Varying a minibinder against a STAS/SEC14 domain-containing protein

A helix-borne tryptophan stands out in the binding site of this target, a STAS/SEC14 domain-containing protein from Pseudomonadota. It is accompanied by arginines and a broad hydrophobic surface.

Target sequence: MITINQESNNLVIAMVLSEFTLADFKELEKAADYALQSQDKASLLIDLSDMLGFTVDVAWEEIRFARQHAKDFDRIAVVTDDQWVQWSTWLARIFTDAEMQVFDDYVTALAWVQKG

Starting minibinder, 66 residues: MTPPDKFRELAKDAKSPDEIFDAADEVYEEVKRDAEAANSEAAEQRNGFDFLEAFVEVMQDFEANQ

This is the structural model for those sequences.
């Protein structure tokens, strides 16, 4: 289950509760695509701190998405302590020009993603 | 041959992260086909995550040799 809010001009904040499904990831993709219609760049905060699990296809879609939008994001913050998410985020970072960072704390991630 | 081994063999000649990704994508599609043929979602998850680990390892080696 995913909740998505656009906080300001180009910042999209997503929170995942319980399971992170492929359908949830596609909702995030739609929100990001919508934000990019009005500006050349967007920033993302993806809060996975309350996530209980995910499927392998979500991990792969994260990497594909980063590659498809290699020049579209300014900053991407991911809030997690899950090792598989840290690995998939590290891979995604290679395929994008965005500054991507992993945080274990939402408040720190929010401050960082708004910087700039 | 396991999916990680097949991926490492396909990626041996890769000259860029995009070529490594293309090899990884091909192997992941095979993991999905094999899981469907075996009628096993558990095999898909297990083999898919094992393979993600191999993808990280190959990419780390590539970055180290730049």
């Amino acid at each position: 289950m995913i909740t998505i809010n656009q906080e300001s001009n180009n910042l999209v904040i997503a929170m995942v509760l319980s399971e992170f499904t492929l359908a949830d990831f596609k909702e995030l993709e739609k929100a990001a695509d919508y934000a990019l219609q009005s500006q050349d760049k967007a920033s993302l905060l993806i809060d996975l701190s309350d996530m209980l699990g995910f499927t392998v296809d979500v991990a792969w879609e994260e990497i594909r998405f980063a590659r498809q939008h290699a020049k579209d994001f300014d900053r991407i913050a991911v809030v997690t302590d899950d090792q598989w998410v840290q690995w998939s985020t590290w891979l995604a970072r290679i395929f994008t020009d965005a500054e991507m960072q992993v945080f274990d704390d939402y408040v720190t991630a929010l401050a960082w993603v708004q910087k700039g | 041959m396991t999916p990680p081994d097949k991926f490492r063999e396909l990626a041996k000649d890769a000259k860029s992260p995009d070529e490594i990704f293309d090899a990884a994508d091909e192997v992941y599609e095979e993991v999905k086909r094999d899981a469907e043929a075996a009628n096993s979602e558990a095999a898909e998850q297990r083999n898919g995550f094992d393979f993600l680990e191999a993808f990280v390892e190959v990419m780390q080696d590539f970055e180290a040799n730049q």

That tryptophan is target W60, and the binder meets it with its second and third helices. All structures are modeled, and the binding effects estimated from them have not been tested experimentally. Each round changes the best design so far, and residues belong to the binder unless marked as the target's.

1. The first round combines E44→F and F55→L in helix 3. E44 only grazes target V56, while F55 rests against target W60, L91 and F95. The pair is predicted to boost binding and is carried forward. F44 lies against target V56 and D57, and L55 keeps target W60 and L91, while F21 and D25 gain contact with target W60. Added burial at 44 or a better fit around the tryptophan could be responsible.

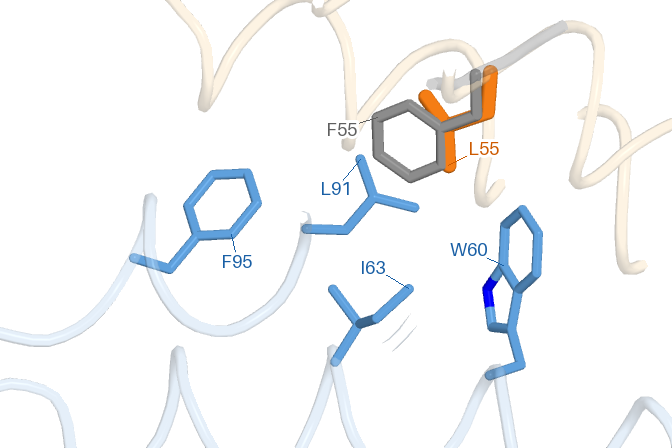
F55→L near target W60, I63, L91 and F95, with the old side chain gray, the new one orange and target residues blue. These views use one predicted model apiece and draw its polar contacts as dashes; the discussion ignores those that don't recur across predictions.

2. E53→G removes a helix 3 side chain that lies against target W84 and W87. This is computed to be favorable, and the change is kept. G53 hardly reaches target W84, but Q60 now meets target W87. The likely benefit is removing a charge from an aromatic surface, where it would be partly shielded from water.

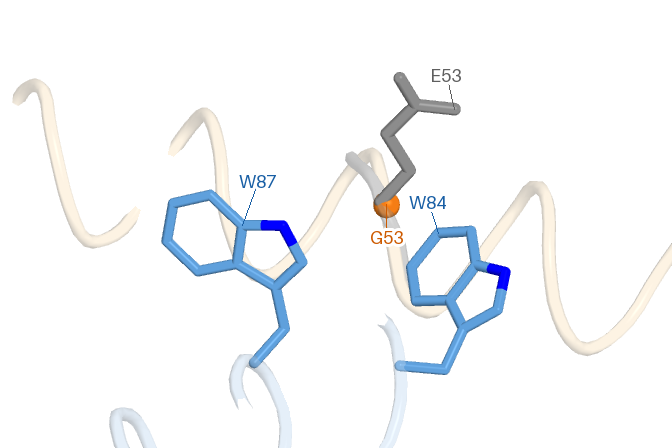
E53→G beside target W84 and W87.

3. V56→I enlarges a binder valine in helix 3 that contacts target W87 and L91. Predicted binding is essentially unchanged, so valine stays. The isoleucine reaches target W84 and W87 but leaves target L91, apparently an even trade.

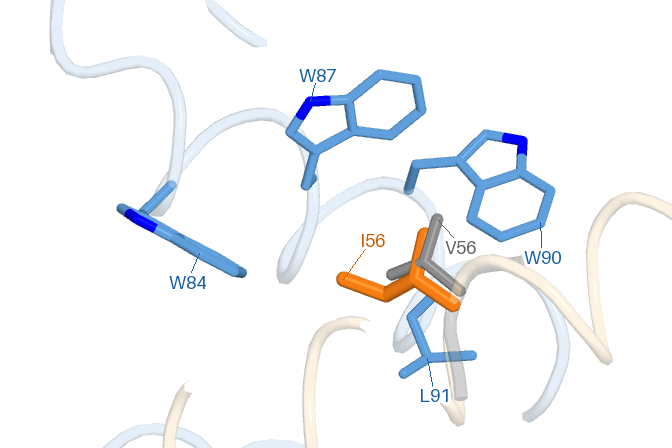
Binder V56→I among target W84, W87, W90 and L91.

4. D18→W comes with G53→E. In helix 2, D18 forms a salt bridge with target R67 and touches target F95, while G53 skims target W84. Together they are predicted to diminish binding, and neither is kept. W18 retains both neighbors without the charge pairing, and E53 returns to target W84 and W87. Round 2 suggests that the glutamate bears some of the cost.

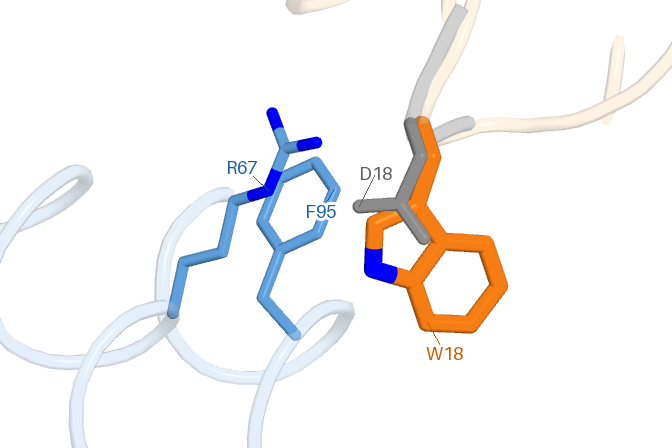
D18→W beside target R67 and F95.

5. A24→V in helix 2 accompanies L55→I in helix 3. Both old residues touch target W60, and L55 also meets target L91. The result is computed to be strongly unfavorable. V24 still contacts target W60, but I55 does not, and D22 loses its salt bridge to target R67. Branching near the backbone may fit poorly at either position.

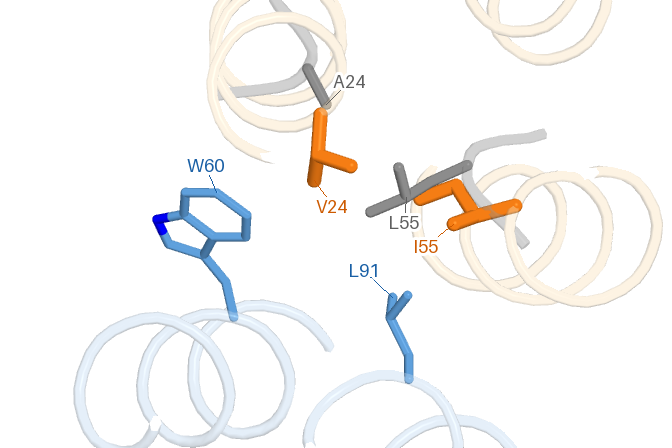
L55→I and A24→V with target W60 and L91.

6. This round makes D25→M and Y28→L in helix 2. D25 hydrogen-bonds to target W60 and pairs with target R64, while Y28 leans on the same tryptophan. The changes are predicted to diminish binding sharply. Both new side chains touch target W60, but the polar bonds at 25 vanish, as does the salt bridge from E29 to target R64. Hydrophobic contact alone seems insufficient here.

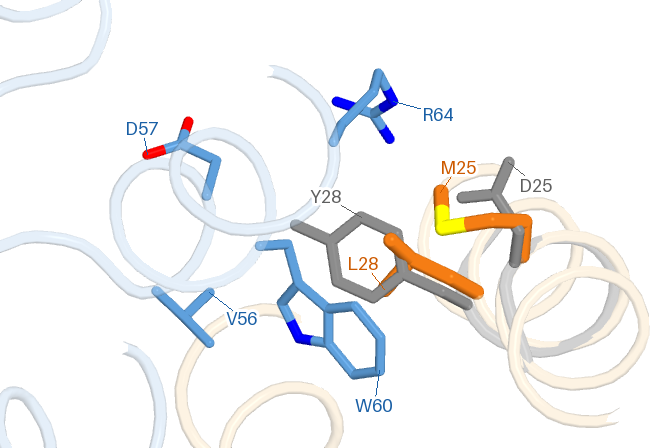
Y28→L and D25→M with target V56, D57, W60 and R64.

7. Helix 3 receives Q45→H and L52→V. Q45 touches target T55 and hydrogen-bonds to the backbone of target V56, while L52 contacts target W60 and W84. This combination is computed to be highly unfavorable. H45 keeps target T55 but loses the hydrogen bond, and V52 retains both tryptophans. The missing bond or looser packing by valine could explain the loss.

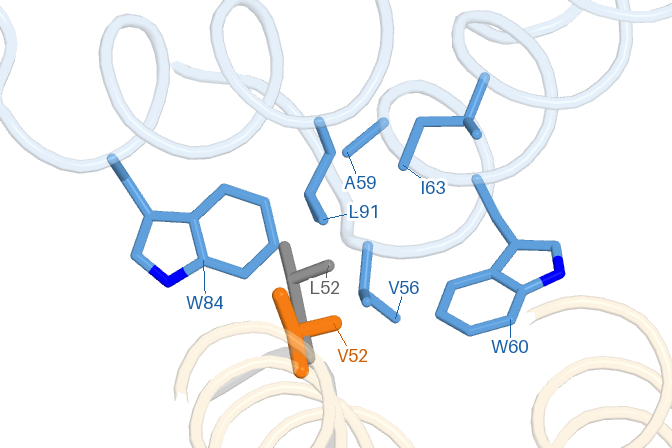
L52→V amid target residues including W60 and W84.

8. Y28→L is now made alone, replacing the ring that rests on target W60. It is predicted to diminish binding greatly. Leucine still reaches that tryptophan, but the D25 hydrogen bond and the L52 contact to it disappear. A flat ring probably helps seat target W60 among its partners, and its removal could suffice to explain round 6.

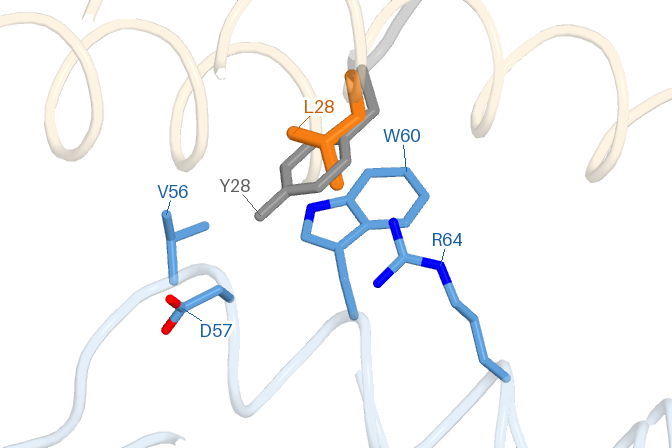
Y28→L near target V56, D57, W60 and R64.

9. D25→T is paired with F44→V. The aspartate bonds to target W60 and R64, and the phenylalanine covers target V56 and D57. The computed effect is strongly unfavorable. T25 only brushes its former partners, and V44 scarcely reaches target V56. Both polar bonding and burial are reduced, so either may be to blame.

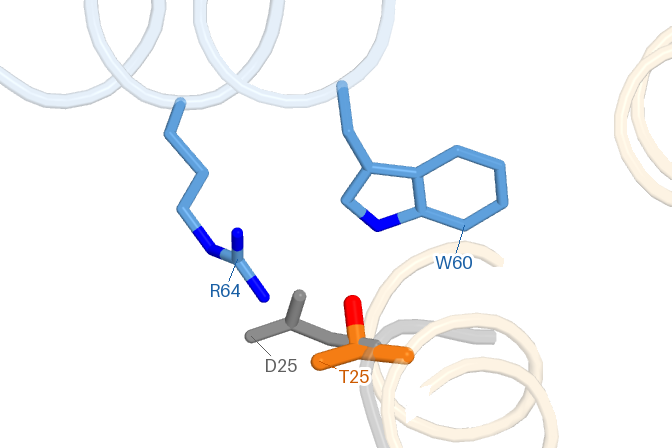
D25→T beside target W60 and R64.

10. F44→V returns with G48→M, a turn along helix 3. F44 contacts target V56 and D57, whereas G48 has only a glancing contact with target V56. The pair is computed to be unfavorable. M48 settles against that valine, but V44 has no lasting contact and Q45 loses its hold on target T55 and V56. The methionine apparently cannot make up for these losses.

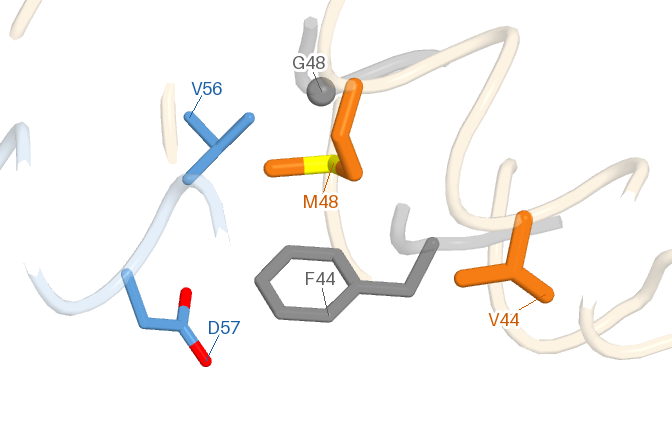
F44→V and G48→M with target V56 and D57.

11. P17→A replaces a helix 2 proline lying against target I94 and F95. The change is computed to be neutral, and proline remains. Alanine keeps only target F95, suggesting that the contact with target I94 adds little from this position.

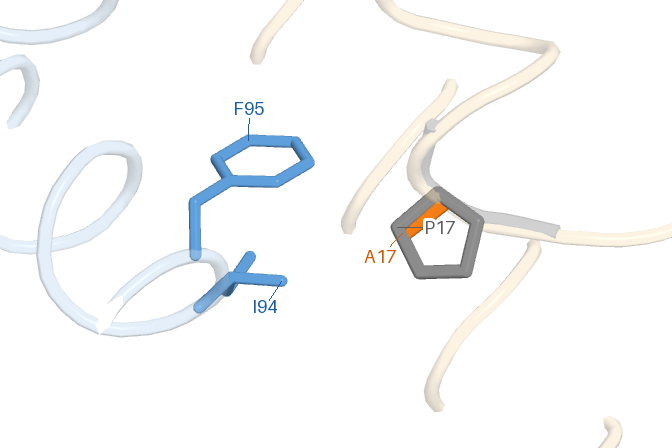
P17→A beside target I94 and F95.

12. F21→V and F49→M replace two rings. F21 in helix 2 nestles among target W60, I63, R64, R67 and F95, and F49 in helix 3 meets target F54, T55, V56 and W84. These changes are predicted to diminish binding severely. V21 loses target W60 and R64, while M49 loses target T55. Either replacement may fill its space less well.

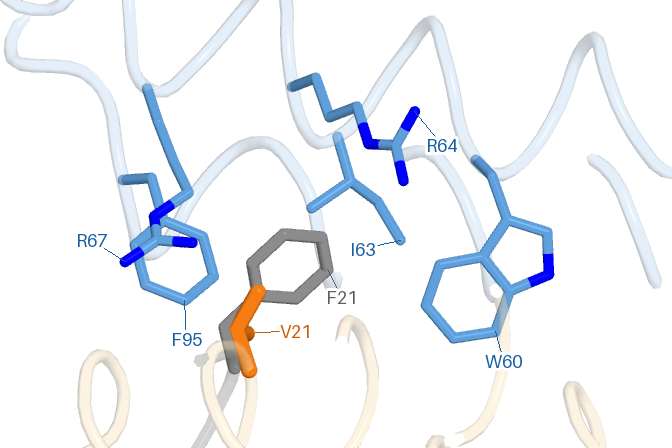
F21→V among target W60, I63, R64, R67 and F95.

13. F49→A alone trims the side chain that spans target F54, T55, V56 and W84. It is computed to be very unfavorable. Alanine makes only faint contact with target V56 and W84, probably leaving a hydrophobic gap beside the target's loop.

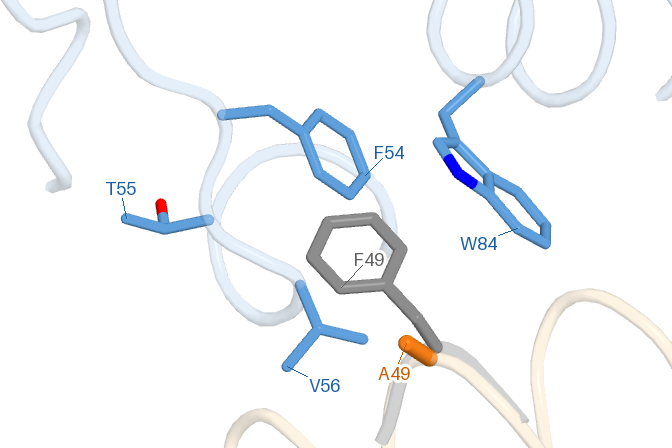
F49→A with target F54, T55, V56 and W84.

14. F51→L exchanges a helix 3 ring that touches target W60. The change is predicted to boost binding and joins the best design so far. Leucine keeps the contact, and Y28 now also lies against target R64. Less bulk may ease crowding around the tryptophan, though the contacts alone do not settle the reason.

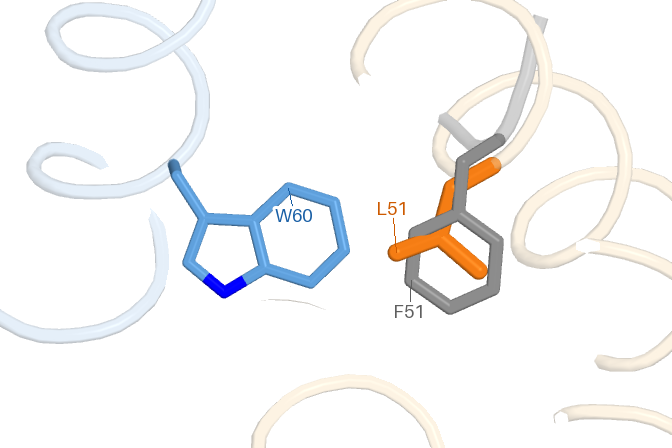
F51→L beside target W60.

15. E36→R reverses a charge in helix 2, at a position with no persistent target contact. Predicted binding holds level, and the change is not adopted. Arginine also finds no steady partner, which probably explains the indifference.

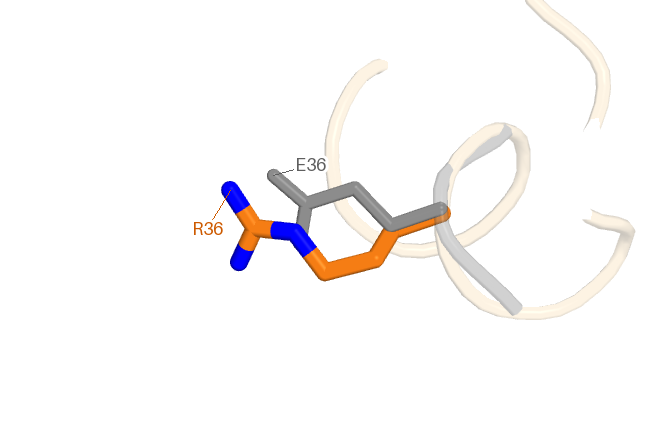
E36→R, with no target residue close enough to be drawn.

16. F21→D is combined with F49→M. F21 contacts target W60, I63, R64, R67 and F95, and F49 contacts target F54, T55, V56 and W84. The outcome is computed to be strongly unfavorable. D21 gains a salt bridge to target R67 but gives up target W60, I63 and R64, while M49 again misses target T55. The new charge pair seems a poor exchange for the two rings.

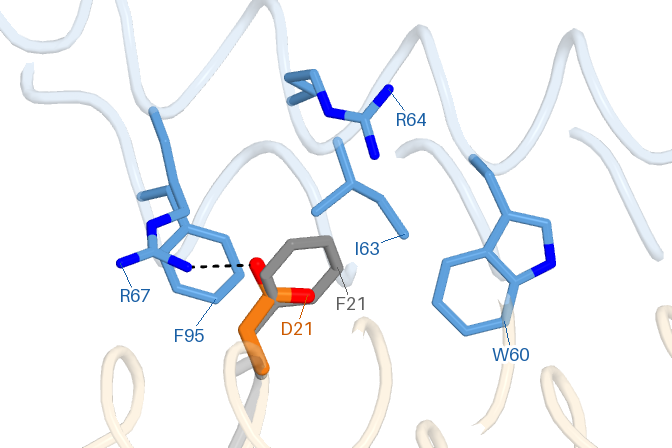
F21→D among target W60, I63, R64, R67 and F95.

17. A24→W enlarges the alanine that sits against target W60. This is predicted to diminish binding steeply. The two tryptophans touch, but D25, Y28 and E29 all lose their interactions with target R64. The added bulk likely pushes that arginine away from its partners.

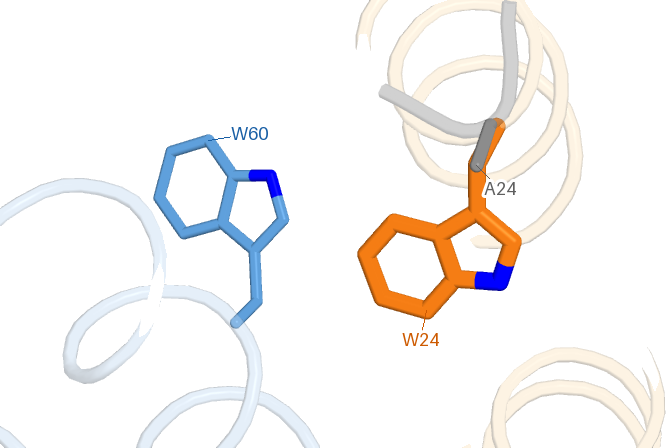
A24→W beside target W60.

18. Y28→F removes the hydroxyl from a ring now contacting target D57, W60 and R64. The computed effect is negligible, so tyrosine stays. Phenylalanine keeps target D57 and W60 and trades target R64 for target V56. Taken with round 8, this suggests that the ring matters more than its hydroxyl.

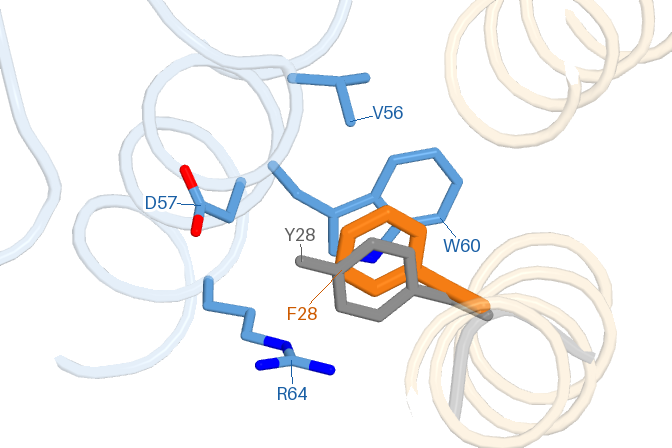
Y28→F near target V56, D57, W60 and R64.

19. Q60→W replaces a binder glutamine in helix 3 that lies along target W87 and W90. Binding is predicted to stay about the same, and glutamine is retained. The new ring meets the same tryptophans, so extra aromatic surface appears to bring no net benefit here.

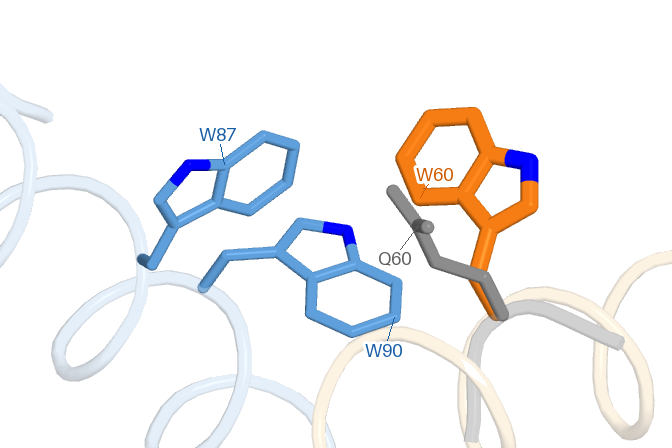
Binder Q60→W with target W87 and W90.

The best design overall is that of round 14, carrying E44→F, F51→L, E53→G and F55→L. It is predicted to bind far better than the start, and its interface is modeled with confidence.

Final sequence: MTPPDKFRELAKDAKSPDEIFDAADEVYEEVKRDAEAANSEAAFQRNGFDLLGALVEVMQDFEANQ

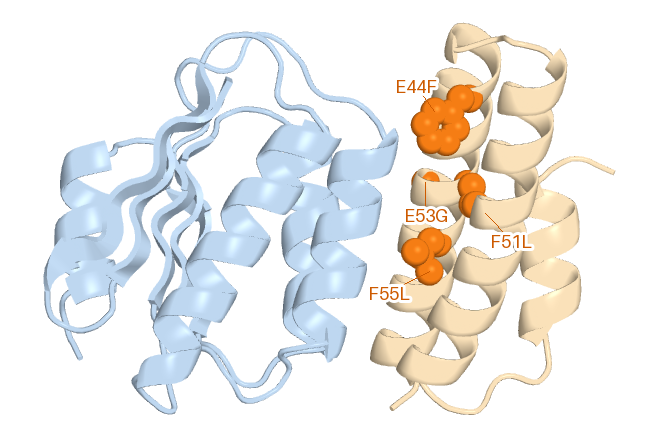
The whole final complex, with the target pale blue, the binder pale orange and side chains that differ from the start as orange spheres.

The predictions favor a binder that closely surrounds target W60, with an aromatic ring at 28, a small residue at 24 and leucine at 51. They also favor a large hydrophobic side chain at 49, here phenylalanine, against target F54 and W84. Phenylalanines at 21 and 44, leucines at 52 and 55, and the hydrogen-bonding D25 and Q45 belong to the preferred set, although their support comes from paired changes. In the final model, acidic residues at 18, 22, 25 and 29 pair with target R67 and R64, while binder V56 and M59 cover the hydrophobic surface around target L91.

The predictions argue against bulk at 24, leucine at 28, alanine at 49 and glutamate at 53, where glycine fares better. They also discourage combinations that strip the ring from 21 or 44 or break the polar bonds at 25 or 45. Binder positions 17, 36, 56 and 60 tolerate the replacements tried, with no predicted gain.